# Nanobody versus an archaeal OB domain: reading an interface one mutation at a time

The target is an OB domain-containing protein from Archaea, shown here as what may be one domain of it. OB folds are small beta barrels, many of which bind nucleic acids or sugars. This site poses a mixed problem: exposed aromatic rings sit among positive and negative side chains on neighbouring strands. A binder must cover the greasy patches and also give each charge a suitable partner.

The binder is a nanobody, a single antibody domain that makes its contacts mainly through three loops, CDR1 to CDR3. Structures and outcomes alike are a prediction model's output, not measurements, and real binding may differ.

Target: MKAKDLRAESKVDSIELTVTSKGEVREFSSRSGAVGKVCDCKVKDADGDELQVTLWNEEIERVQANDRIRISNGWVREWRGNLQVSAGRYGRLEVLK

Starting nanobody: QVQLVESGGGLVQTGGSLRLSCAASGRIDDRYTIGWFRQAPGKEREFVSSIDLGLDIMFYANSVKGRFTISRDNAKNTVYLQMNSLKAEDTAVYYCAAVRYVGARYYKVDVYDYWGQGTQVTVSS

In silico complex, binder last:
């Protein structure tokens, strides 16, 4: 799939993206008291279309700027016209290369 | 749309506690993040705490970690900020705010789409 095929509030079966930059890492607390981490990053698809990817916990350390990644069974959200994709609990993020 | 009303502010002595409430009307669901911000006179509005209603995860500014706790009711239409061990530096107007589709940008004022009118918290010695 490409960014142009994505729709807010829907699943994405598989999309390949190139990471252009990573944002600031933030800590969160869960109701159980566990501490986790979250980070937004900017990405582009093969057509050069920009979107954002949300990285959770261990994903953050696996992904670097300029990496190619694949998100499988991900979820799409939209904020002010900008698409945001994450693997979430049920998806998978792979680093390619 | 979404309307937010803060309550629970007031005058309290240093070391005291207050609990703020943010009541939401309109369509608030598990896609929303509710945040608390504060603004002291002459200063910019700053992030205090937020909760992602869908993931049930919470964020805190470093200046309030360990003293403030954000939570919500079971109906998910009211969010609370429990403020303990209050200091003079906590004196401000406290605002709640709401946004859908937020990633790690919970701390940025310009991310939030809906705002309440604010409630004053004054901490005296």
């Amino acid at each position: 799939m490409k960014a142009k095929d994505l729709r807010a509030e829907s699943k994405v079966d598989s999309i390949e993206l190139t990471v252009t930059s990573k944002g600031e890492v933030r800590e969160f607390s869960s109701r159980s008291g566990a501490v986790g981490k979250v980070c937004d990053c900017k990405v582009k698809d093969a057509d050069g279309d920009e979107l954002q990817v949300t990285l959770w916990n261990e994903e953050i350390e696996r992904v670097q700027a300029n990496d190619r990644i694949r998100i499988s069974n991900g979820w799409v959200r939209e904020w002010r016209g900008n698409l945001q994709v994450s693997a979430g609990r049920y998806g998978r993020l792979e680093v390619l290369k | 749309q979404v309307q937010l009303v803060e309550s629970g502010g007031g005058l309290v002595q240093t070391g005291g506690s207050l609990r703020l409430s943010c009541a939401a009307s309109g369509r608030i669901d598990d896609r929303y993040t509710i945040g608390w911000f504060r603004q002291a006179p002459g200063k910019e509005r700053e992030f205090v705490s937020s909760i992602d209603l869908g993931l049930d995860i919470m964020f805190y500014a470093n200046s309030v970690k360990g003293r403030f706790t954000i939570s919500r009711d079971n109906a998910k239409n009211t969010v609370y900020l429990q403020m303990n061990s209050l200091k003079a530096e906590d004196t401000a107007v406290y605002y709640c705010a709401a946004v859908r589709y937020v990633g790690a940008r919970y701390y940025k004022v310009d991310v939030y789409d809906y705002w309440g009118q604010g409630t004053q918290v004054t901490v005296s010695s």

Numbering runs sequentially along each chain, not by an antibody scheme. On the target, Phe28, Trp56 and Trp79 supply the rings, Glu9, Glu27 and Asp40 the negative charge, and Arg26, Arg31, Arg77 and Arg80 the positive. In the starting model, CDR2 lies along Phe28 and Trp56, while CDR3 reaches Glu9, Asp40, Trp79 and Arg80. Each round mutates the parent, the best design so far.

## 1. Tyr101Glu with Asp110Tyr

Both mutations fell in CDR3 of the starting design. Tyr101 hydrogen-bonded to target Glu9 and lay against Arg77 and Glu78; Asp110 made a backbone hydrogen bond to Arg80. The double mutant was a far poorer predicted binder, so the parent stayed. The model gave no trustworthy placement, so its contacts can't be read. A negative Glu101 near Glu9 and Glu78 may have been repelled, but the two changes can't be separated.

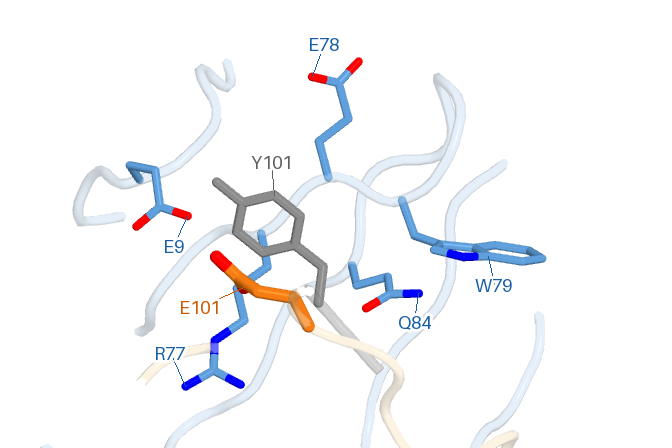
Tyr101Glu laid onto the earlier pose, with the old side chain in gray, the new one in orange, and target Glu9, Arg77, Glu78, Trp79 and Gln84 in blue. Only one of the repeated predictions is pictured each time, with dashes for its possible hydrogen bonds; the text counts only contacts that most of the models share.

## 2. Arg105Ser

Arg105, in CDR3, hydrogen-bonded to target Gln52 and lay against Trp79. With serine there, predicted binding was weaker, and the parent was kept. Ser105 only grazed Asp40, and the salt bridge from the binder's Arg100 to Glu9 disappeared. Serine is probably too short to replace what arginine reached.

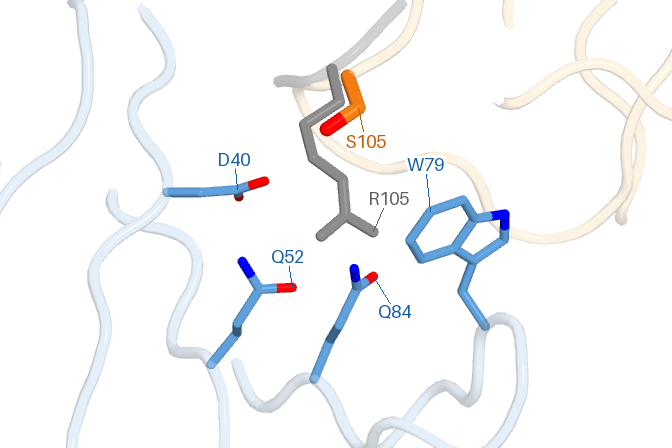
Arg105Ser, near target Asp40, Gln52, Trp79 and Gln84.

## 3. Ile57Phe

Ile57, in CDR2, nestled against target Phe28 and Trp56. The phenylalanine variant underperformed its parent in silico and was dropped. Phe57 kept both contacts and added Ser30, and Met58 gained Ser29. But Leu55 lost Trp56, and Phe59 lost Glu27 and Val38. The larger ring may have pushed its neighbours out of place.

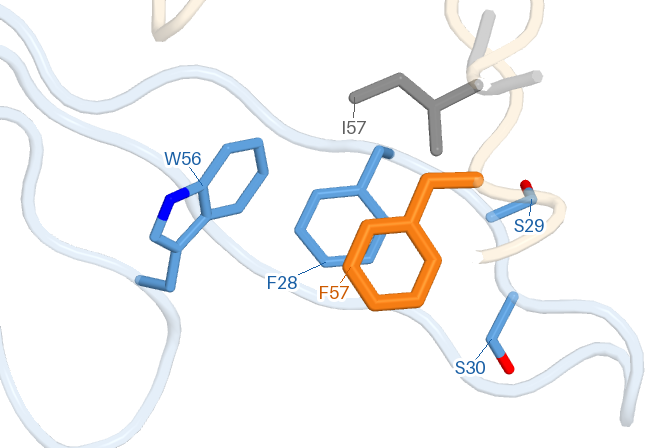
Ile57Phe, beside target Phe28, Ser29, Ser30 and Trp56.

## 4. Tyr112His

Tyr112, late in CDR3, made only slight contact with target Arg80. Swapping it for histidine left predicted binding about level, so the parent remained. His112 touched Arg80 just as lightly. With so little contact on either side of the swap, there was probably little to gain or lose.

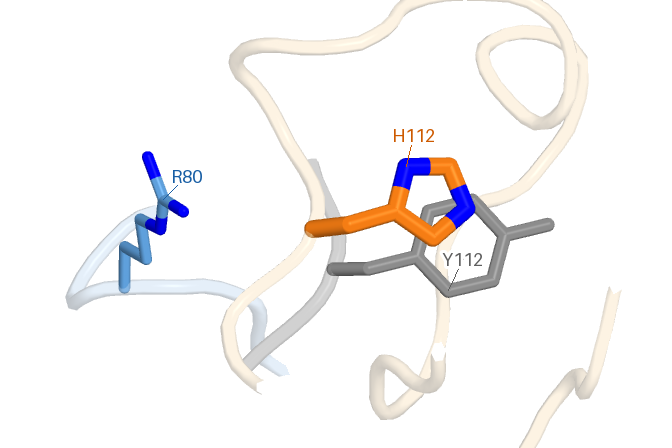
Tyr112His, next to target Arg80.

## 5. Asp29Ser with Arg31Asp

Both positions are in CDR1. Asp29 had no lasting contact with the target, while the binder's Arg31 formed a salt bridge with Glu9. The pair scarcely changed the prediction, and the parent stood. Ser29 still touched nothing, and Asp31 now placed a negative charge near Glu9. That should be unfavourable, and the contacts don't explain why it cost so little.

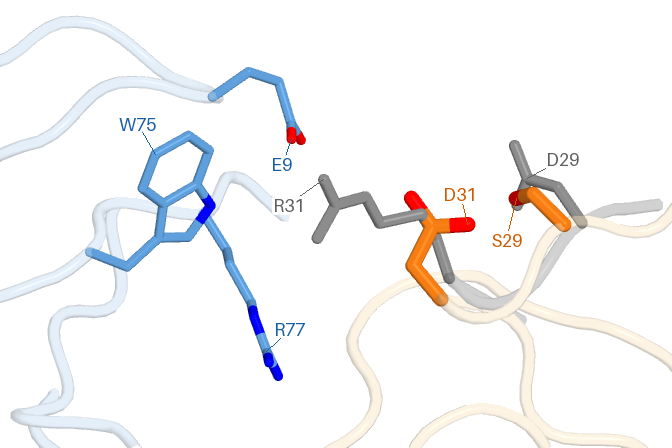
Arg31Asp and Asp29Ser, with target Glu9, Trp75 and Arg77.

## 6. Val102Phe

Val102, in the middle of CDR3, had no lasting contact with the target. With phenylalanine the modelled interface improved, and this design became the new parent. Phe102 covered target Trp56 and Arg77. Tyr101 shifted too, giving up Glu9 and Arg77 for a hydrogen bond to Asp40 and contact with Gln84, while Ala104 moved off Asp40. The likely gain is a large aromatic side chain reaching Trp56, which valine did not.

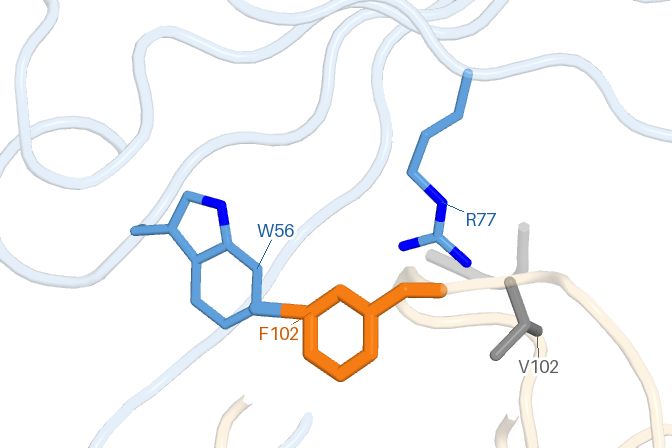
Val102Phe, facing target Trp56 and Arg77.

## 7. Gly103Ala

Next to the new Phe102, Gly103 lightly brushed target Val38, Asp40 and Thr54. Alanine here made the design neither clearly more nor clearly less likely to bind, by the model, and the parent was retained. Ala103 skimmed Asp40 and Gln84, but Tyr101 lost its hydrogen bond to Asp40 and its contacts with Trp79 and Gln84. Why those losses cost so little is not evident from the contacts.

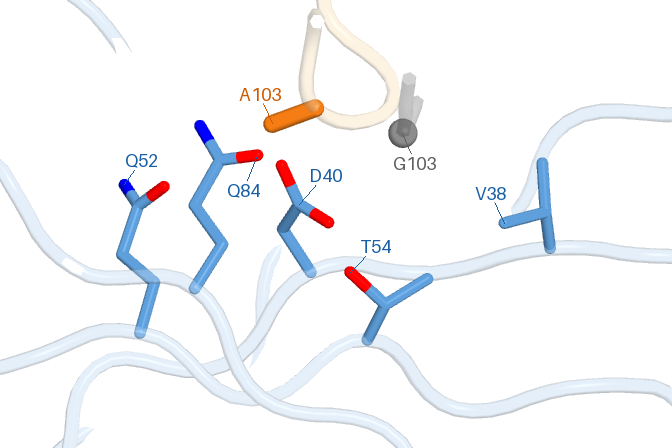
Gly103Ala, among target Val38, Asp40, Gln52, Thr54 and Gln84.

## 8. Ile57Thr with Phe102Pro

In the parent, Ile57 lay on target Phe28 and Trp56, and Phe102 covered Trp56 and Arg77. Changing both made predicted binding far weaker, so neither was carried forward. Thr57 kept only Phe28, and Pro102 just grazed Asp40. Tyr101 returned to Glu9 and Arg77 but lost Asp40 and Trp79. Both mutations removed nonpolar cover from Trp56, a plausible shared cause, though their shares are unknown.

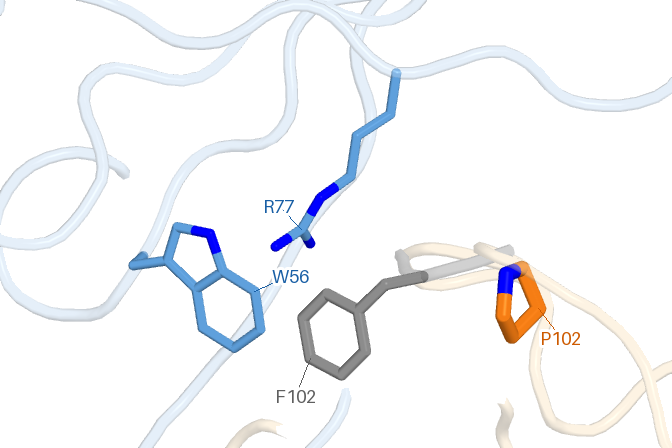
Phe102Pro, opposite target Trp56 and Arg77.

## 9. Tyr101Gln with Arg105Lys

Tyr101 now hydrogen-bonded to target Asp40, made a backbone hydrogen bond to Arg77, and touched Trp79 and Gln84. Arg105 rested on Trp79. The double mutant was a poorer predicted binder than the parent, which stayed. Gln101 kept only Trp79, while Lys105 hydrogen-bonded to Gln52. Hydrogen bonds from Tyr107 to Arg26 and from Tyr112's backbone to Arg80 also vanished. Losing tyrosine's ring may have hurt, but the pair doesn't isolate it.

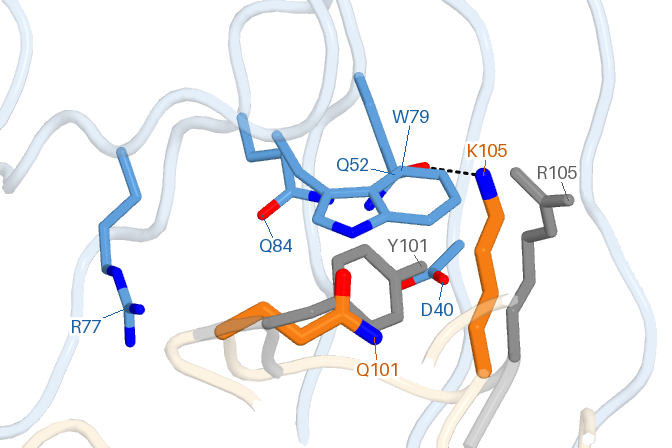
Tyr101Gln and Arg105Lys, near target Asp40, Gln52, Arg77, Trp79 and Gln84.

## 10. Tyr107Glu

Tyr107, in CDR3, both hydrogen-bonded to target Arg26 and lay against it. Glutamate gave a prediction on a par with the parent, which was kept. Glu107 still lay against Arg26 and formed a salt bridge with it. The opposite charge probably made up for the lost aromatic ring.

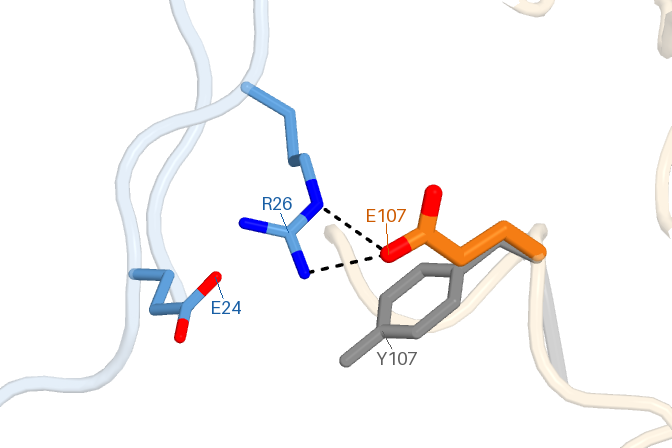
Tyr107Glu, beside target Glu24 and Arg26.

## 11. Asp113Tyr

Asp113, near the end of CDR3, held target Arg80 in a salt bridge. With tyrosine in its place the modelled interface deteriorated, and the parent stayed. Tyr113 found no lasting contact, and the backbone hydrogen bonds from Val111 and Tyr112 to Arg80 were lost as well. Neutral tyrosine cannot replace aspartate's charge pairing, the likeliest reason.

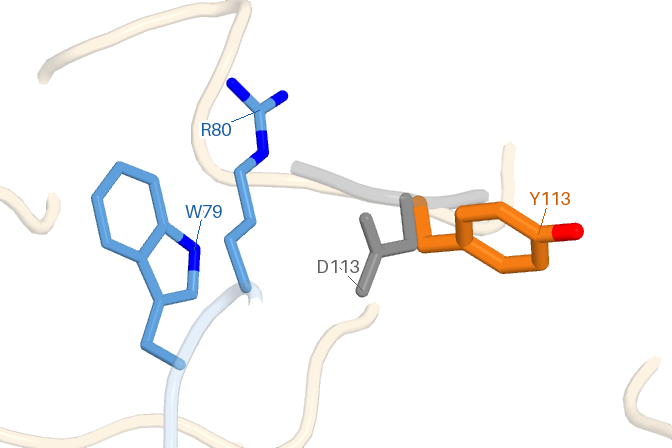
Asp113Tyr, by target Trp79 and Arg80.

## 12. Asp52Asn with Arg105Ser

Asp52, in CDR2, lightly touched target Arg77, and Arg105 lay on Trp79. Together the changes outperformed the parent in silico and were carried forward. Yet Asn52 had no lasting contact, Ser105 only skimmed Asp40, and Tyr101 lost Gln84. The contacts don't explain the gain. Arg105Ser alone had weakened the starting design, but here both Phe102 and Asn52 were present, so the source of the reversal is unresolved.

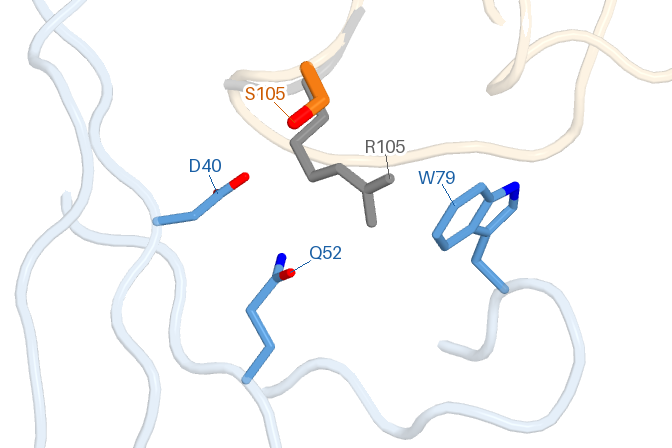
Arg105Ser, with target Asp40, Gln52 and Trp79.

## 13. Leu55Ile with Ser105Leu

Leu55, in CDR2, covered target Trp56, while the new Ser105 only skimmed Asp40. This pair was less likely to bind than the parent, by the model, and was set aside. Ile55 lost Trp56; Leu105 brushed Asp40 and Trp79 without settling on either. The lost contact at Trp56 may matter, but the two mutations were not tested apart.

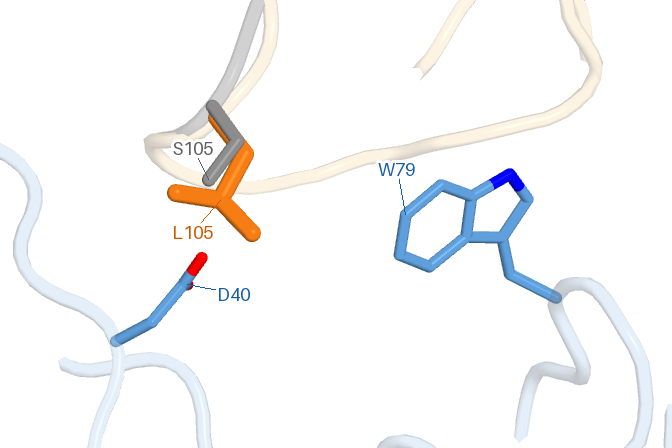
Ser105Leu, near target Asp40 and Trp79.

## 14. Gly103Ala

This mutation returned in a parent that now carried Asn52, Phe102 and Ser105. Gly103 again touched target Val38, Asp40 and Thr54 lightly. This time predicted binding was weaker, and glycine stayed. Ala103 skimmed Asp40 and Gln84. Tyr101 exchanged its hydrogen bond to Asp40 for one to Gln84, Phe102 lost Arg77, and Val111 lost a backbone hydrogen bond to Trp79. Even one added methyl group seems to have unsettled the loop.

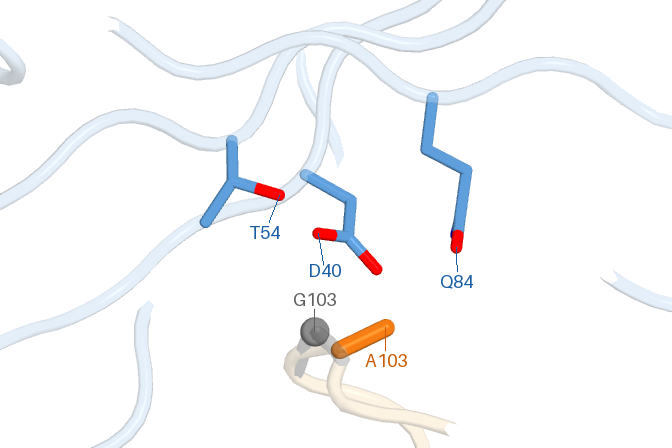
Gly103Ala, near target Asp40, Thr54 and Gln84.

## 15. Phe102Thr with Ser105Thr

Phe102 covered target Trp56 and Arg77 and made a backbone hydrogen bond to Gln84; Ser105 skimmed Asp40. The double mutant fell far below its parent as a predicted binder and was discarded. Thr102 kept no lasting contact, whereas Thr105 touched Asp40 much as serine had. Losing the large aromatic side chain at 102 is the likelier cause, though the pair cannot prove it.

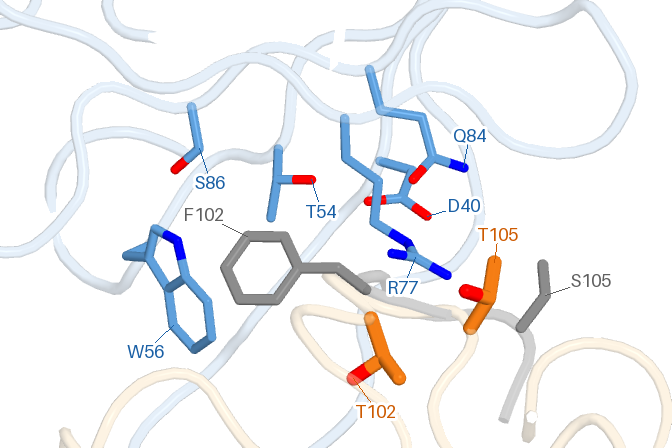
Phe102Thr and Ser105Thr, with target Asp40, Thr54, Trp56, Arg77, Gln84 and Ser86.

## 16. Leu55Val with Ser105Arg

Leu55 again covered target Trp56, and Ser105 sat lightly by Asp40. Changing both made the modelled interface deteriorate, so the parent held. Arg105 recovered its hydrogen bond to Gln52 and its place on Trp79, but Val55 lost Trp56 and Phe102 lost Arg77. The regained contacts evidently did not compensate; valine's shorter side chain may be part of the reason.

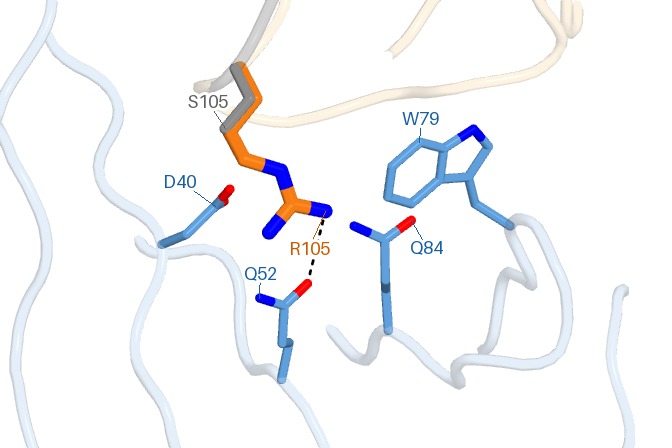
Ser105Arg, around target Asp40, Gln52, Trp79 and Gln84.

## 17. Gly103Ala with Tyr106Val

Gly103 still made its light contacts, and Tyr106, also in CDR3, lay against target Arg26. Together the mutations gave stronger predicted binding, and the design became the new parent. Ala103 skimmed Asp40, Gln52 and Gln84, and Val106 only grazed Arg26. Phe59 gained Arg26 and Met58 gained Ser29, while Leu55 lost Trp56 and Tyr101 lost its hydrogen bond to Asp40. Ala103 alone had weakened this same parent, so Val106 seems to matter, by itself or with Ala103. Its smaller side chain may have left room for Phe59.

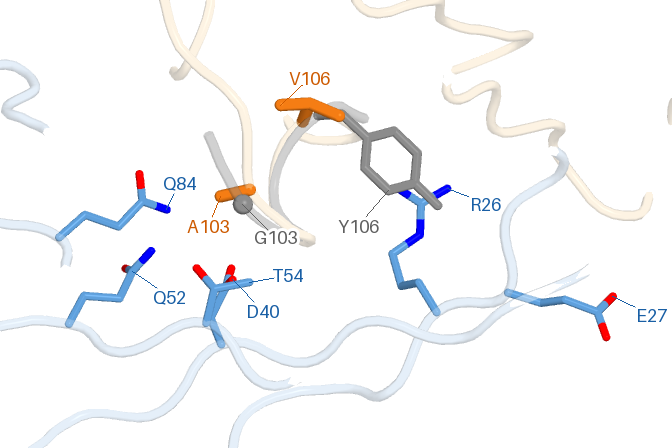
Gly103Ala and Tyr106Val, near target Arg26, Glu27, Asp40, Gln52, Thr54 and Gln84.

## The best design

The design from round 17 was the best overall, with predicted binding far stronger than the start's. It carries Asp52Asn, Val102Phe, Gly103Ala, Arg105Ser and Tyr106Val.

Final nanobody: QVQLVESGGGLVQTGGSLRLSCAASGRIDDRYTIGWFRQAPGKEREFVSSINLGLDIMFYANSVKGRFTISRDNAKNTVYLQMNSLKAEDTAVYYCAAVRYFAASVYKVDVYDYWGQGTQVTVSS

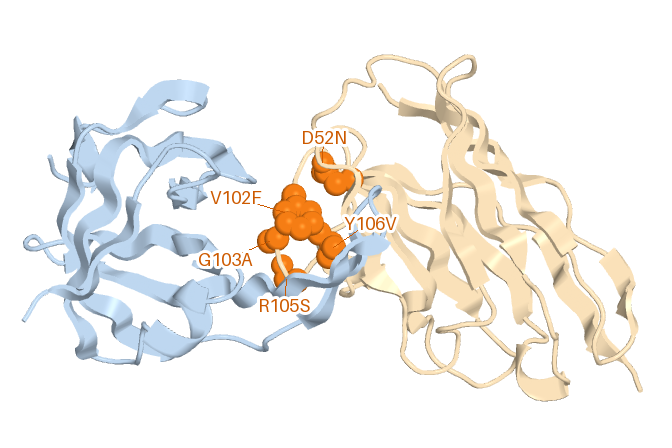
The whole final complex, with the target in pale blue, the nanobody in pale orange, and the side chains that differ from the start as orange spheres.

## What this target wants from a binder

The predictions favor a large aromatic side chain at position 102, over target Trp56. Phenylalanine beat valine there in a clean test, and both designs that replaced it, with proline or threonine, fell sharply, though each carried a second change. Isoleucine suits position 57, against Phe28 and Trp56; phenylalanine was worse, and threonine failed alongside another mutation. Leucine looks preferable at 55, but its replacements were never tested alone, and the final model does without its contact with Trp56.

Charge should be matched where it matters. Aspartate at 113 pairs with target Arg80, and losing it hurt. At 107, tyrosine and glutamate both suit Arg26. The binder's Asp56 and Lys65 form salt bridges with target Arg31 and Glu27 in the final model, though neither was varied. The pairing of the binder's Arg31 with Glu9 looks less critical.

Tyrosine at 101 is the safer choice, since glutamate and glutamine both appeared in weaker pairs. Positions 103, 105 and 106 depend on context: serine at 105 hurt the start but belongs to the best design, and alanine at 103 helped only alongside valine at 106. What to avoid is shrinking the side chain over Trp56, leaving Arg80 without its negative partner, or assuming that a mutation judged in one parent will behave the same in the next.